# Designing a minibinder for an ankyrin repeat protein

The target is an ankyrin repeat protein from Vitrella brassicaformis.

Target sequence: MADEYEVVEALFKAAEKGECASVTQMIKTHGVAILDKRNDSGNTPFLAALDEVGAMQVMYDAYGPSILKQTDKLGRTAMHEAALLGKLAAVNQLLEWDPKLIDARDITDTAKRRTLTHRPLRAA

Starting binder: MSEVFREFLALIDYTLRDISSEEVRQRARNAYRAVMEARAEGNPRFDKVVSVVMRTLLEEVEKAEAQ

This is the structural model for those sequences.
Amino acid sequence: MADEYEVVEALFKAAEKGECASVTQMIKTHGVAILDKRNDSGNTPFLAALDEVGAMQVMYDAYGPSILKQTDKLGRTAMHEAALLGKLAAVNQLLEWDPKLIDARDITDTAKRRTLTHRPLRAA
Amino acid sequence: MSEVFREFLALIDYTLRDISSEEVRQRARNAYRAVMEARAEGNPRFDKVVSVVMRTLLEEVEKAEAQ
Repeated sequence: MADEYEVVEALFKAAEKGECASVTQMIKTHGVAILDKRNDSGNTPFLAALDEVGAMQVMYDAYGPSILKQTDKLGRTAMHEAALLGKLAAVNQLLEWDPKLIDARDITDTAKRRTLTHRPLRAA
Repeated sequence: MSEVFREFLALIDYTLRDISSEEVRQRARNAYRAVMEARAEGNPRFDKVVSVVMRTLLEEVEKAEAQ
């Protein structure tokens, strides 16, 4: 019998590699709550799958839209991580699921904050 | 060039010049690459992509400045 550690390790590997049938089967076998498990980096399987939008879709369909609120150890969502890692396909998919991930007013405030900062450029 | 894109480029320039954290500078390079790819593909959500990426990078820059 595979122990919990081996099952969770296999789930993360399948998610990271985009092995969608394996992810689907593991969800069916172990229940959707397995998508709340974390690896040593503190990521859930969804957060670990940002290179594989197909696997993200499988997990989104099974878990529901609240998966977009999962965070890593640092409080970062999938959108934050995809943006920081430059995962454009993931960013596009996340925006398609939830176009409100950034409020339009927040966008304007962010741009103005950077422009309006009084912080001087540091000398080299 | 849109206002949001101009502001994004300014943030990239500031980050690569003034932020000492290599991790944060690498995130700025990743952000720049993603935005340029979105621009090159003619992404209909381009300004939204820029805004998401810029907001996320700015949060990281501010954390690095506070440390």

All structures and effects on binding described here are computed predictions, not measurements.

## Helix 3 and its flanking contacts

Problem: Is predicted binding diminished by mutating the binder's E to T at position 60?

Solution: Yes, diminished. In helix 3, E60 forms a salt bridge with target R76 and rests against target L84. The mutant cannot be placed reliably on the target, plausibly because short, neutral threonine cannot replace that charge pair.

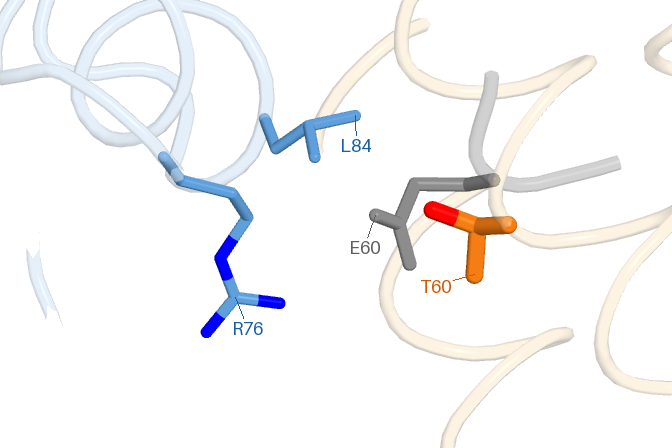
E to T at position 60, with the old side chain gray, the new one orange, and target R76 and L84 blue. In every panel, a dashed line is a polar contact in that particular model; the text counts only contacts that most of the models share.

Problem: Would A to L at position 10, A to V at 31, A to L at 38 and E to Q at 59 be a step backward?

Solution: Yes, predicted binding worsens, and the binder's placement becomes uncertain. Only A38 originally makes a firm contact, with target L88. Leucine might crowd it, but no mutation is tested alone.

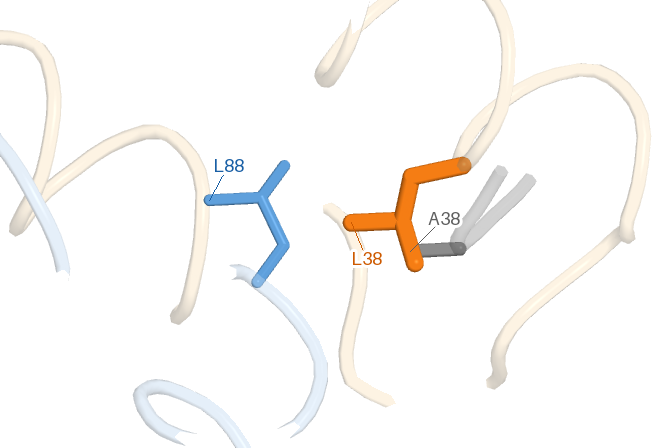
A to L at position 38, beside target L88.

Problem: Would E to N at position 7, E to Q at 37, K to T at 48 and E to M at 60 tighten or loosen the grip?

Solution: Loosen it greatly, the prediction says, leaving no dependable pose. Besides removing E60's charge, the mutations put two hydrogen bonds at risk: E7's to target T115 and K48's to the backbone of target I102.

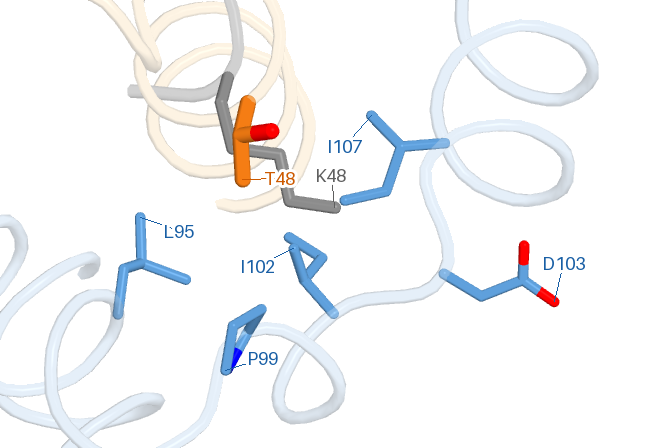
K to T at position 48, near target L95 and I102.

Problem: Suppose V to Q at position 49 is introduced. What happens to binding?

Solution: Predicted binding decreases, with no convincing pose. V49 lies against target V91, a nonpolar setting that probably suits glutamine's amide poorly.

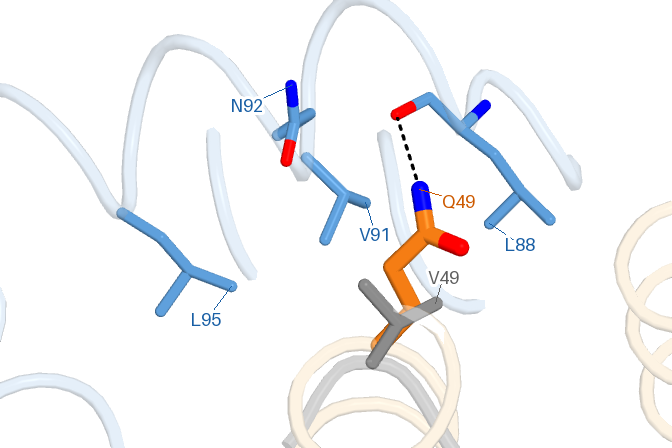
V to Q at position 49, among target L88, V91, N92 and L95.

Problem: Does the mutant with L to H at position 58 retain less affinity than the running best?

Solution: Yes, it is predicted to retain less. L58 leans on target T110 in the starting design. The mutant's pose is too uncertain to show what the more polar histidine does.

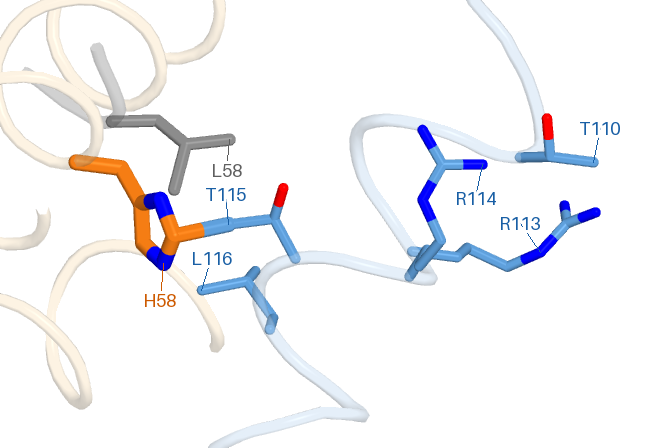
L to H at position 58, near target T110 and R113.

Problem: Is binding diminished by R to D at position 17, A to Y at 31, N to P at 43 and E to Q at 65?

Solution: Yes, modelled binding falls sharply, and no trustworthy pose remains. Proline cannot reproduce loop residue N43's hydrogen bond to target N92, nor glutamine E65's salt bridge to target R119. Either may contribute, as may the other mutations.

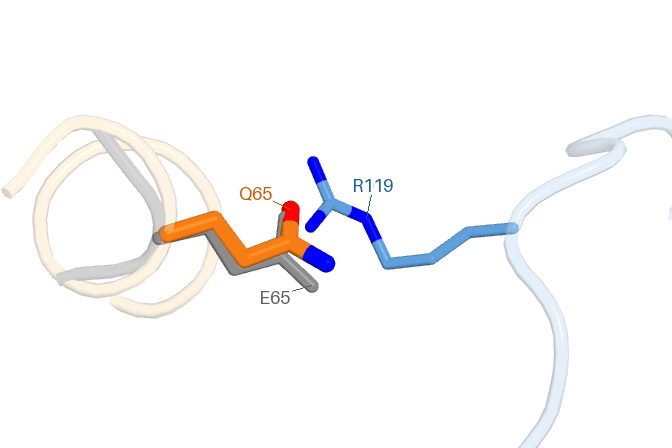
E to Q at position 65, laid onto the earlier pose beside target R119.

## The hydrophobic center and its rim

Problem: Would L to I at position 11, S to M at 51, V to I at 52 and L to V at 57 set this binder back?

Solution: Yes, computed binding worsens, and the pose is unresolved. V52 nestles against target M79 and I102, while S51 grazes target I102 and I107. Enlarging both might crowd this patch, though neither effect is isolated.

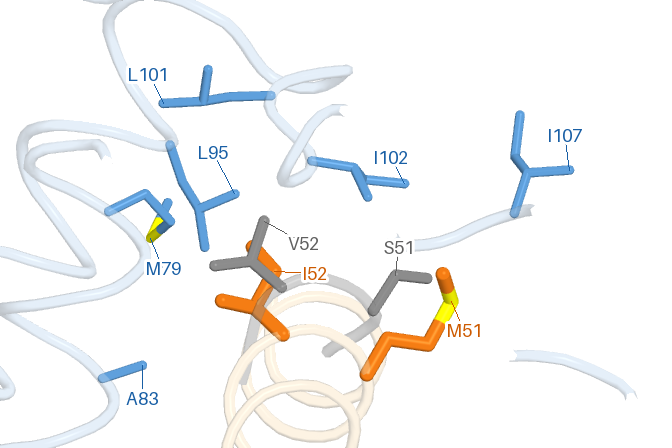
V to I at position 52 and S to M at 51, near target M79, I102 and I107.

Problem: Would V to I at position 49 tighten or loosen the grip?

Solution: Tighten it, by prediction, and this mutant becomes the running best. The side chain's contact moves from target V91 to target L88. Unlike glutamine, isoleucine adds reach while staying nonpolar, which likely suits this surface.

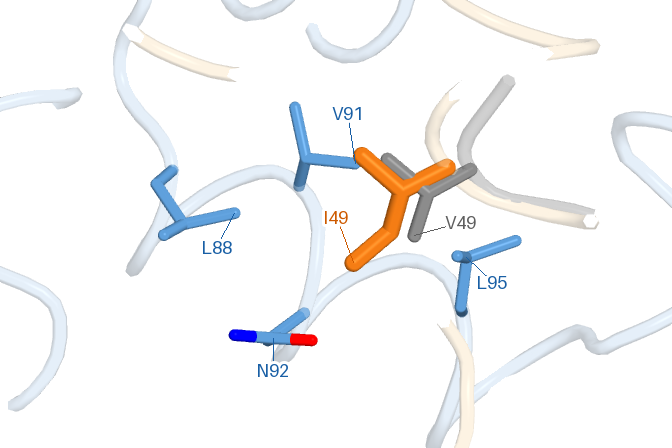
V to I at position 49, near target L88 and V91.

Problem: What happens to binding with E to N at position 7, A to L at 10, R to L at 27 and T to S at 56?

Solution: Predicted binding decreases. L27 removes a positive charge near target R76, N7 meets target K112, and S56 hydrogen-bonds to target H80, all seemingly helpful. However, serine lacks threonine's methyl group and loses contact with target A83, one possible cost.

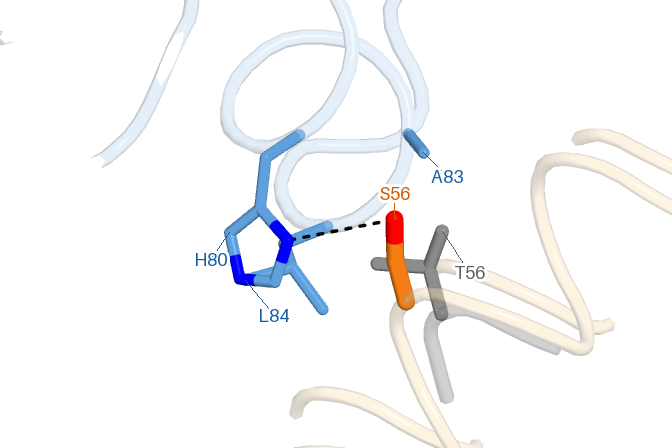
T to S at position 56, beside target H80, A83 and L84.

Problem: Does the mutant with E to K at position 37 retain less affinity than the running best?

Solution: Yes, far less is predicted, and the binder finds no reliable placement. In helix 2, E37 lies against target L88. Charge reversal may be responsible, but that nonpolar contact does not explain so large a loss.

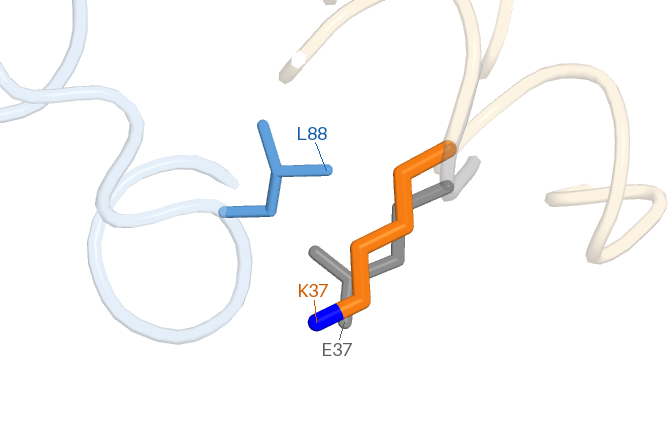
E to K at position 37, beside target L88.

## Helix 1 and the outer edge

Problem: Is binding diminished by Y to K at position 14, A to L at 38, R to A at 45 and E to D at 59?

Solution: Yes, predicted binding is greatly diminished, with no clear pose. Y14 and E59 only brush the target. Likelier causes are shortening R45, which reaches target L95 and E96, or enlarging A38 against target L88.

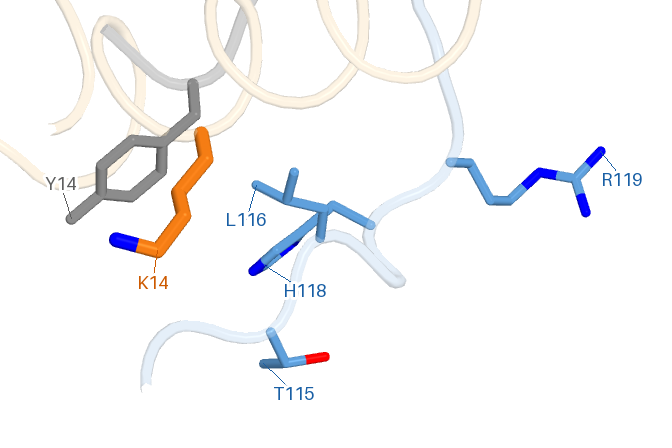
Y to K at position 14, near target H118 and R119.

Problem: Would A to Q at position 10, D to I at 18, E to M at 37 and E to D at 62 be a step backward?

Solution: Yes, modelled binding worsens. Q10 reaches target L116, M37 keeps contact with target L88, and D62 gains a salt bridge with target R114. These contacts leave the decline unexplained.

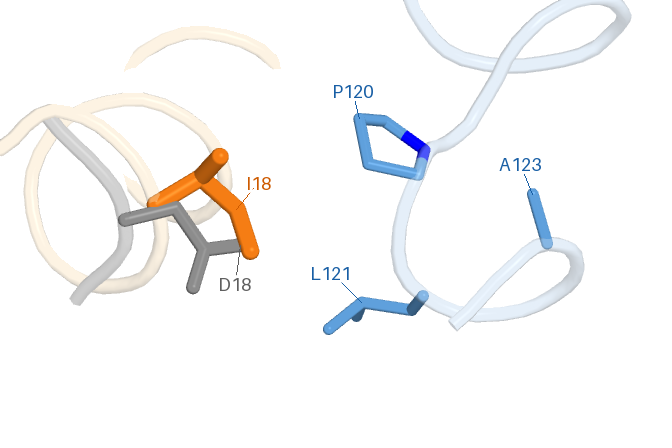
D to I at position 18, near target P120, L121 and A123.

Problem: Would L to F at position 11 tighten or loosen the grip?

Solution: Neither, likely: predicted binding is about the same, and L11 stays. Leucine has no lasting target contact, and the larger ring only skims target T115. Y14 gains contact with target H118, without evident benefit.

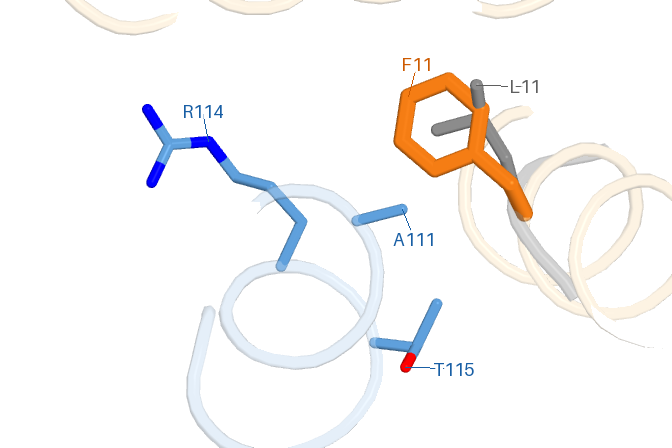
L to F at position 11, near target T115, with the old binder laid onto the new pose.

Problem: Suppose D to S at position 18, E to V at 37, A to G at 38 and L to R at 58 are introduced. What happens to binding?

Solution: Computed binding decreases. Positions 37 and 38 largely let go of target L88, and R58 finds no steady partner. The binder shifts, separating N30 from target L84 and L85. These losses may outweigh R45's new salt bridge with target E96.

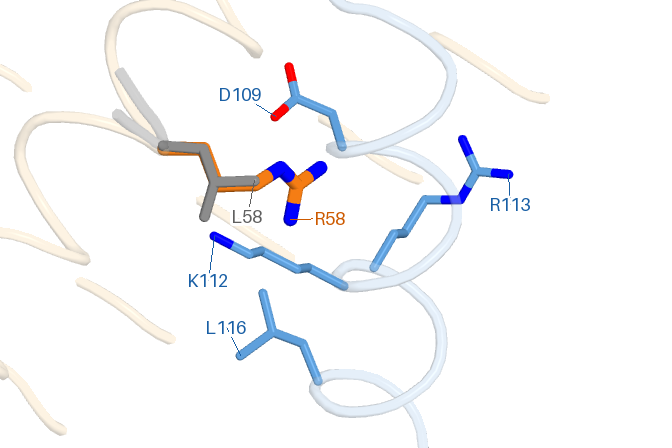
L to R at position 58, near target D109, K112 and R113.

Problem: Does L to Y at position 58 leave less affinity than the running best has?

Solution: Yes, less is predicted. Tyrosine reaches target A111 and K112, whereas L58 has no steady contact in the running best. The contacts do not reveal why leucine is preferred.

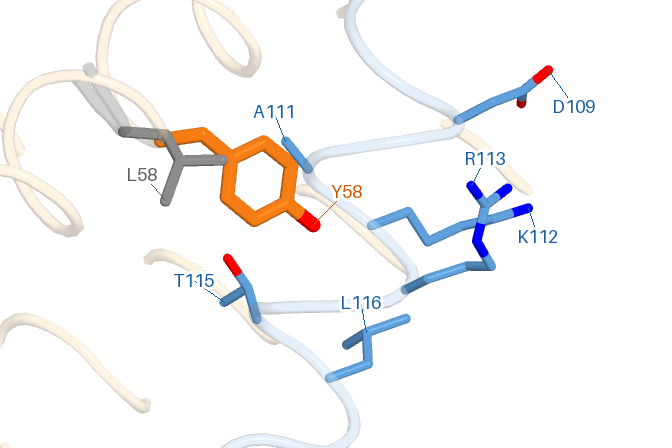
L to Y at position 58, near target A111 and K112.

## Where helices 2 and 3 meet the target

Problem: Is binding diminished in the mutant with V to F at position 53?

Solution: No; predicted binding is greatly enhanced, making this the running best. Valine touches target A83, while phenylalanine also reaches target G86 and V91. Neighboring V52 gains target V91 and L95, although T56 loses target H80. The ring probably fills nonpolar space left open by the target's small alanine and glycine.

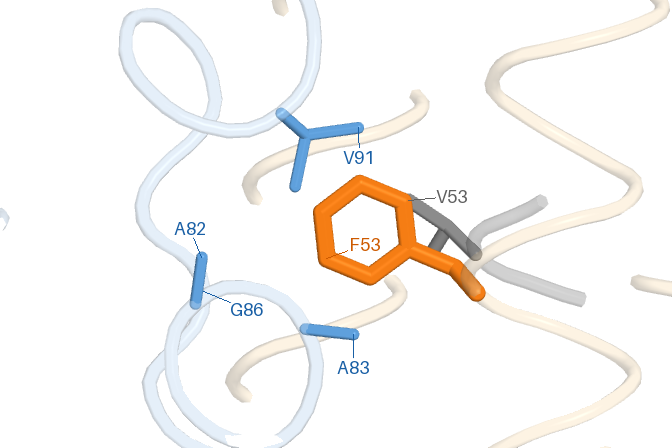
V to F at position 53, among target A82, A83, G86 and V91.

Problem: Would A to G at position 10, R to A at 27, R to K at 45 and M to K at 54 be a step backward?

Solution: No, a predicted step forward, and all four join the running best. A27 removes likely repulsion from target R76. K45 preserves the hydrogen bond to target N92 and salt bridge to target E96, and settles against target N92 and L95. G10 and K54 make no steady contact, but the binder shifts, bringing K48 against target I102, and T56 and E60 to target H80. No single mutation can take the credit.

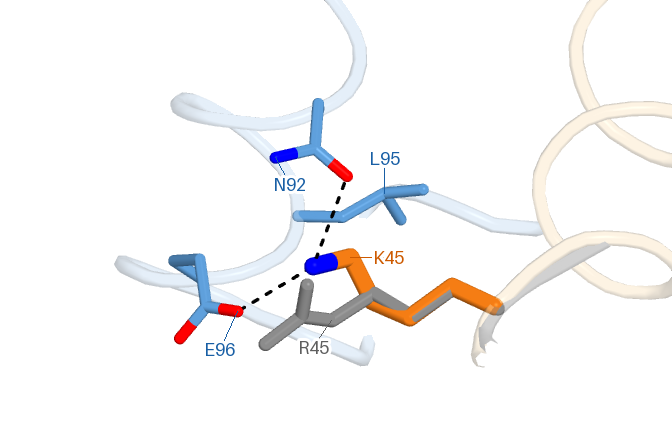
R to K at position 45, near target N92, L95 and E96, with the old binder laid onto the new pose.

Problem: Would R to F at position 33 tighten or loosen the grip?

Solution: Neither is expected, so R33 stays. Arginine merely grazes target L85 and G86, and phenylalanine finds no lasting partner. The pose shifts and R55 hydrogen-bonds to the backbone of target L101, to little apparent effect.

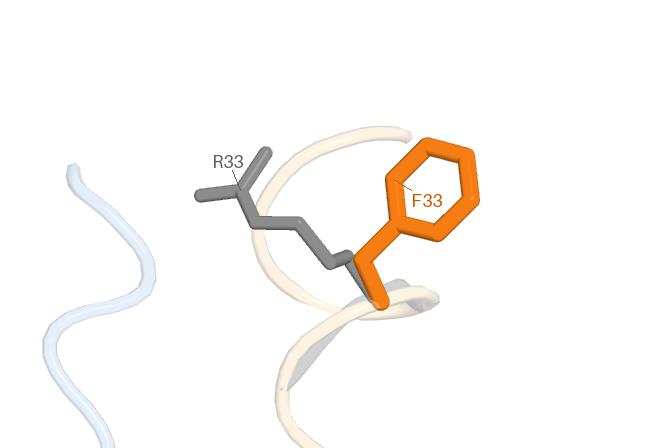
R to F at position 33, with the old binder laid onto the new pose and no target residue close enough to draw.

Problem: What happens to binding with N to S at position 30?

Solution: Predicted binding stays roughly put, and N30 is kept. The shorter serine still touches target L85 but loses the hydrogen bond to target L84's backbone. In the shifted pose, R55's new bond to the backbone of target L101 may compensate.

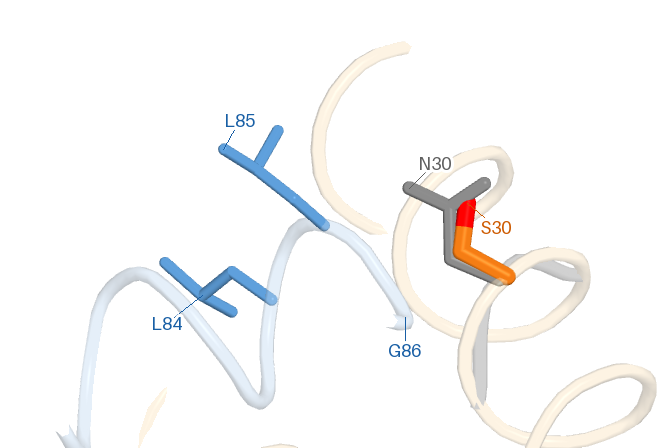
N to S at position 30, near target L84 and L85, with the old binder laid onto the new pose.

## The whole interface

The best design overall is: MSEVFREFLGLIDYTLRDISSEEVRQAARNAYRAVMEARAEGNPKFDKIVSVFKRTLLEEVEKAEAQ

It carries A to G at position 10, R to A at 27, R to K at 45, V to I at 49, V to F at 53 and M to K at 54. Its interface is modelled with confidence, and its predicted binding is far better than the starting design's.

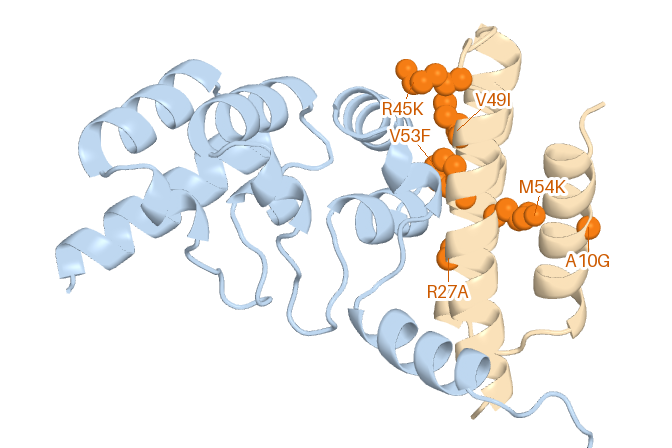
The final complex, with the target pale blue, the binder pale orange and the mutated side chains as orange spheres.

The predictions favor a nonpolar center on binder helix 3: isoleucine at 49 against target L88, and an aromatic ring at 53 against target A83, G86 and V91. Single mutations support both. Alongside them, V52 covers target M79, V91, L95 and I102, and T56 meets target H80, A83 and L84.

Around that center, they favor complementary charges: an acid at 60 for target R76, a base at 45 for target E96, and possibly no positive charge at 27. Glutamate at 37 and a small alanine at 38 appear to suit target L88.

They disfavor a polar side chain at 49, lysine at 37, losing the acid at 60 and replacing L58. Extra contacts at the edge do not by themselves improve predicted binding.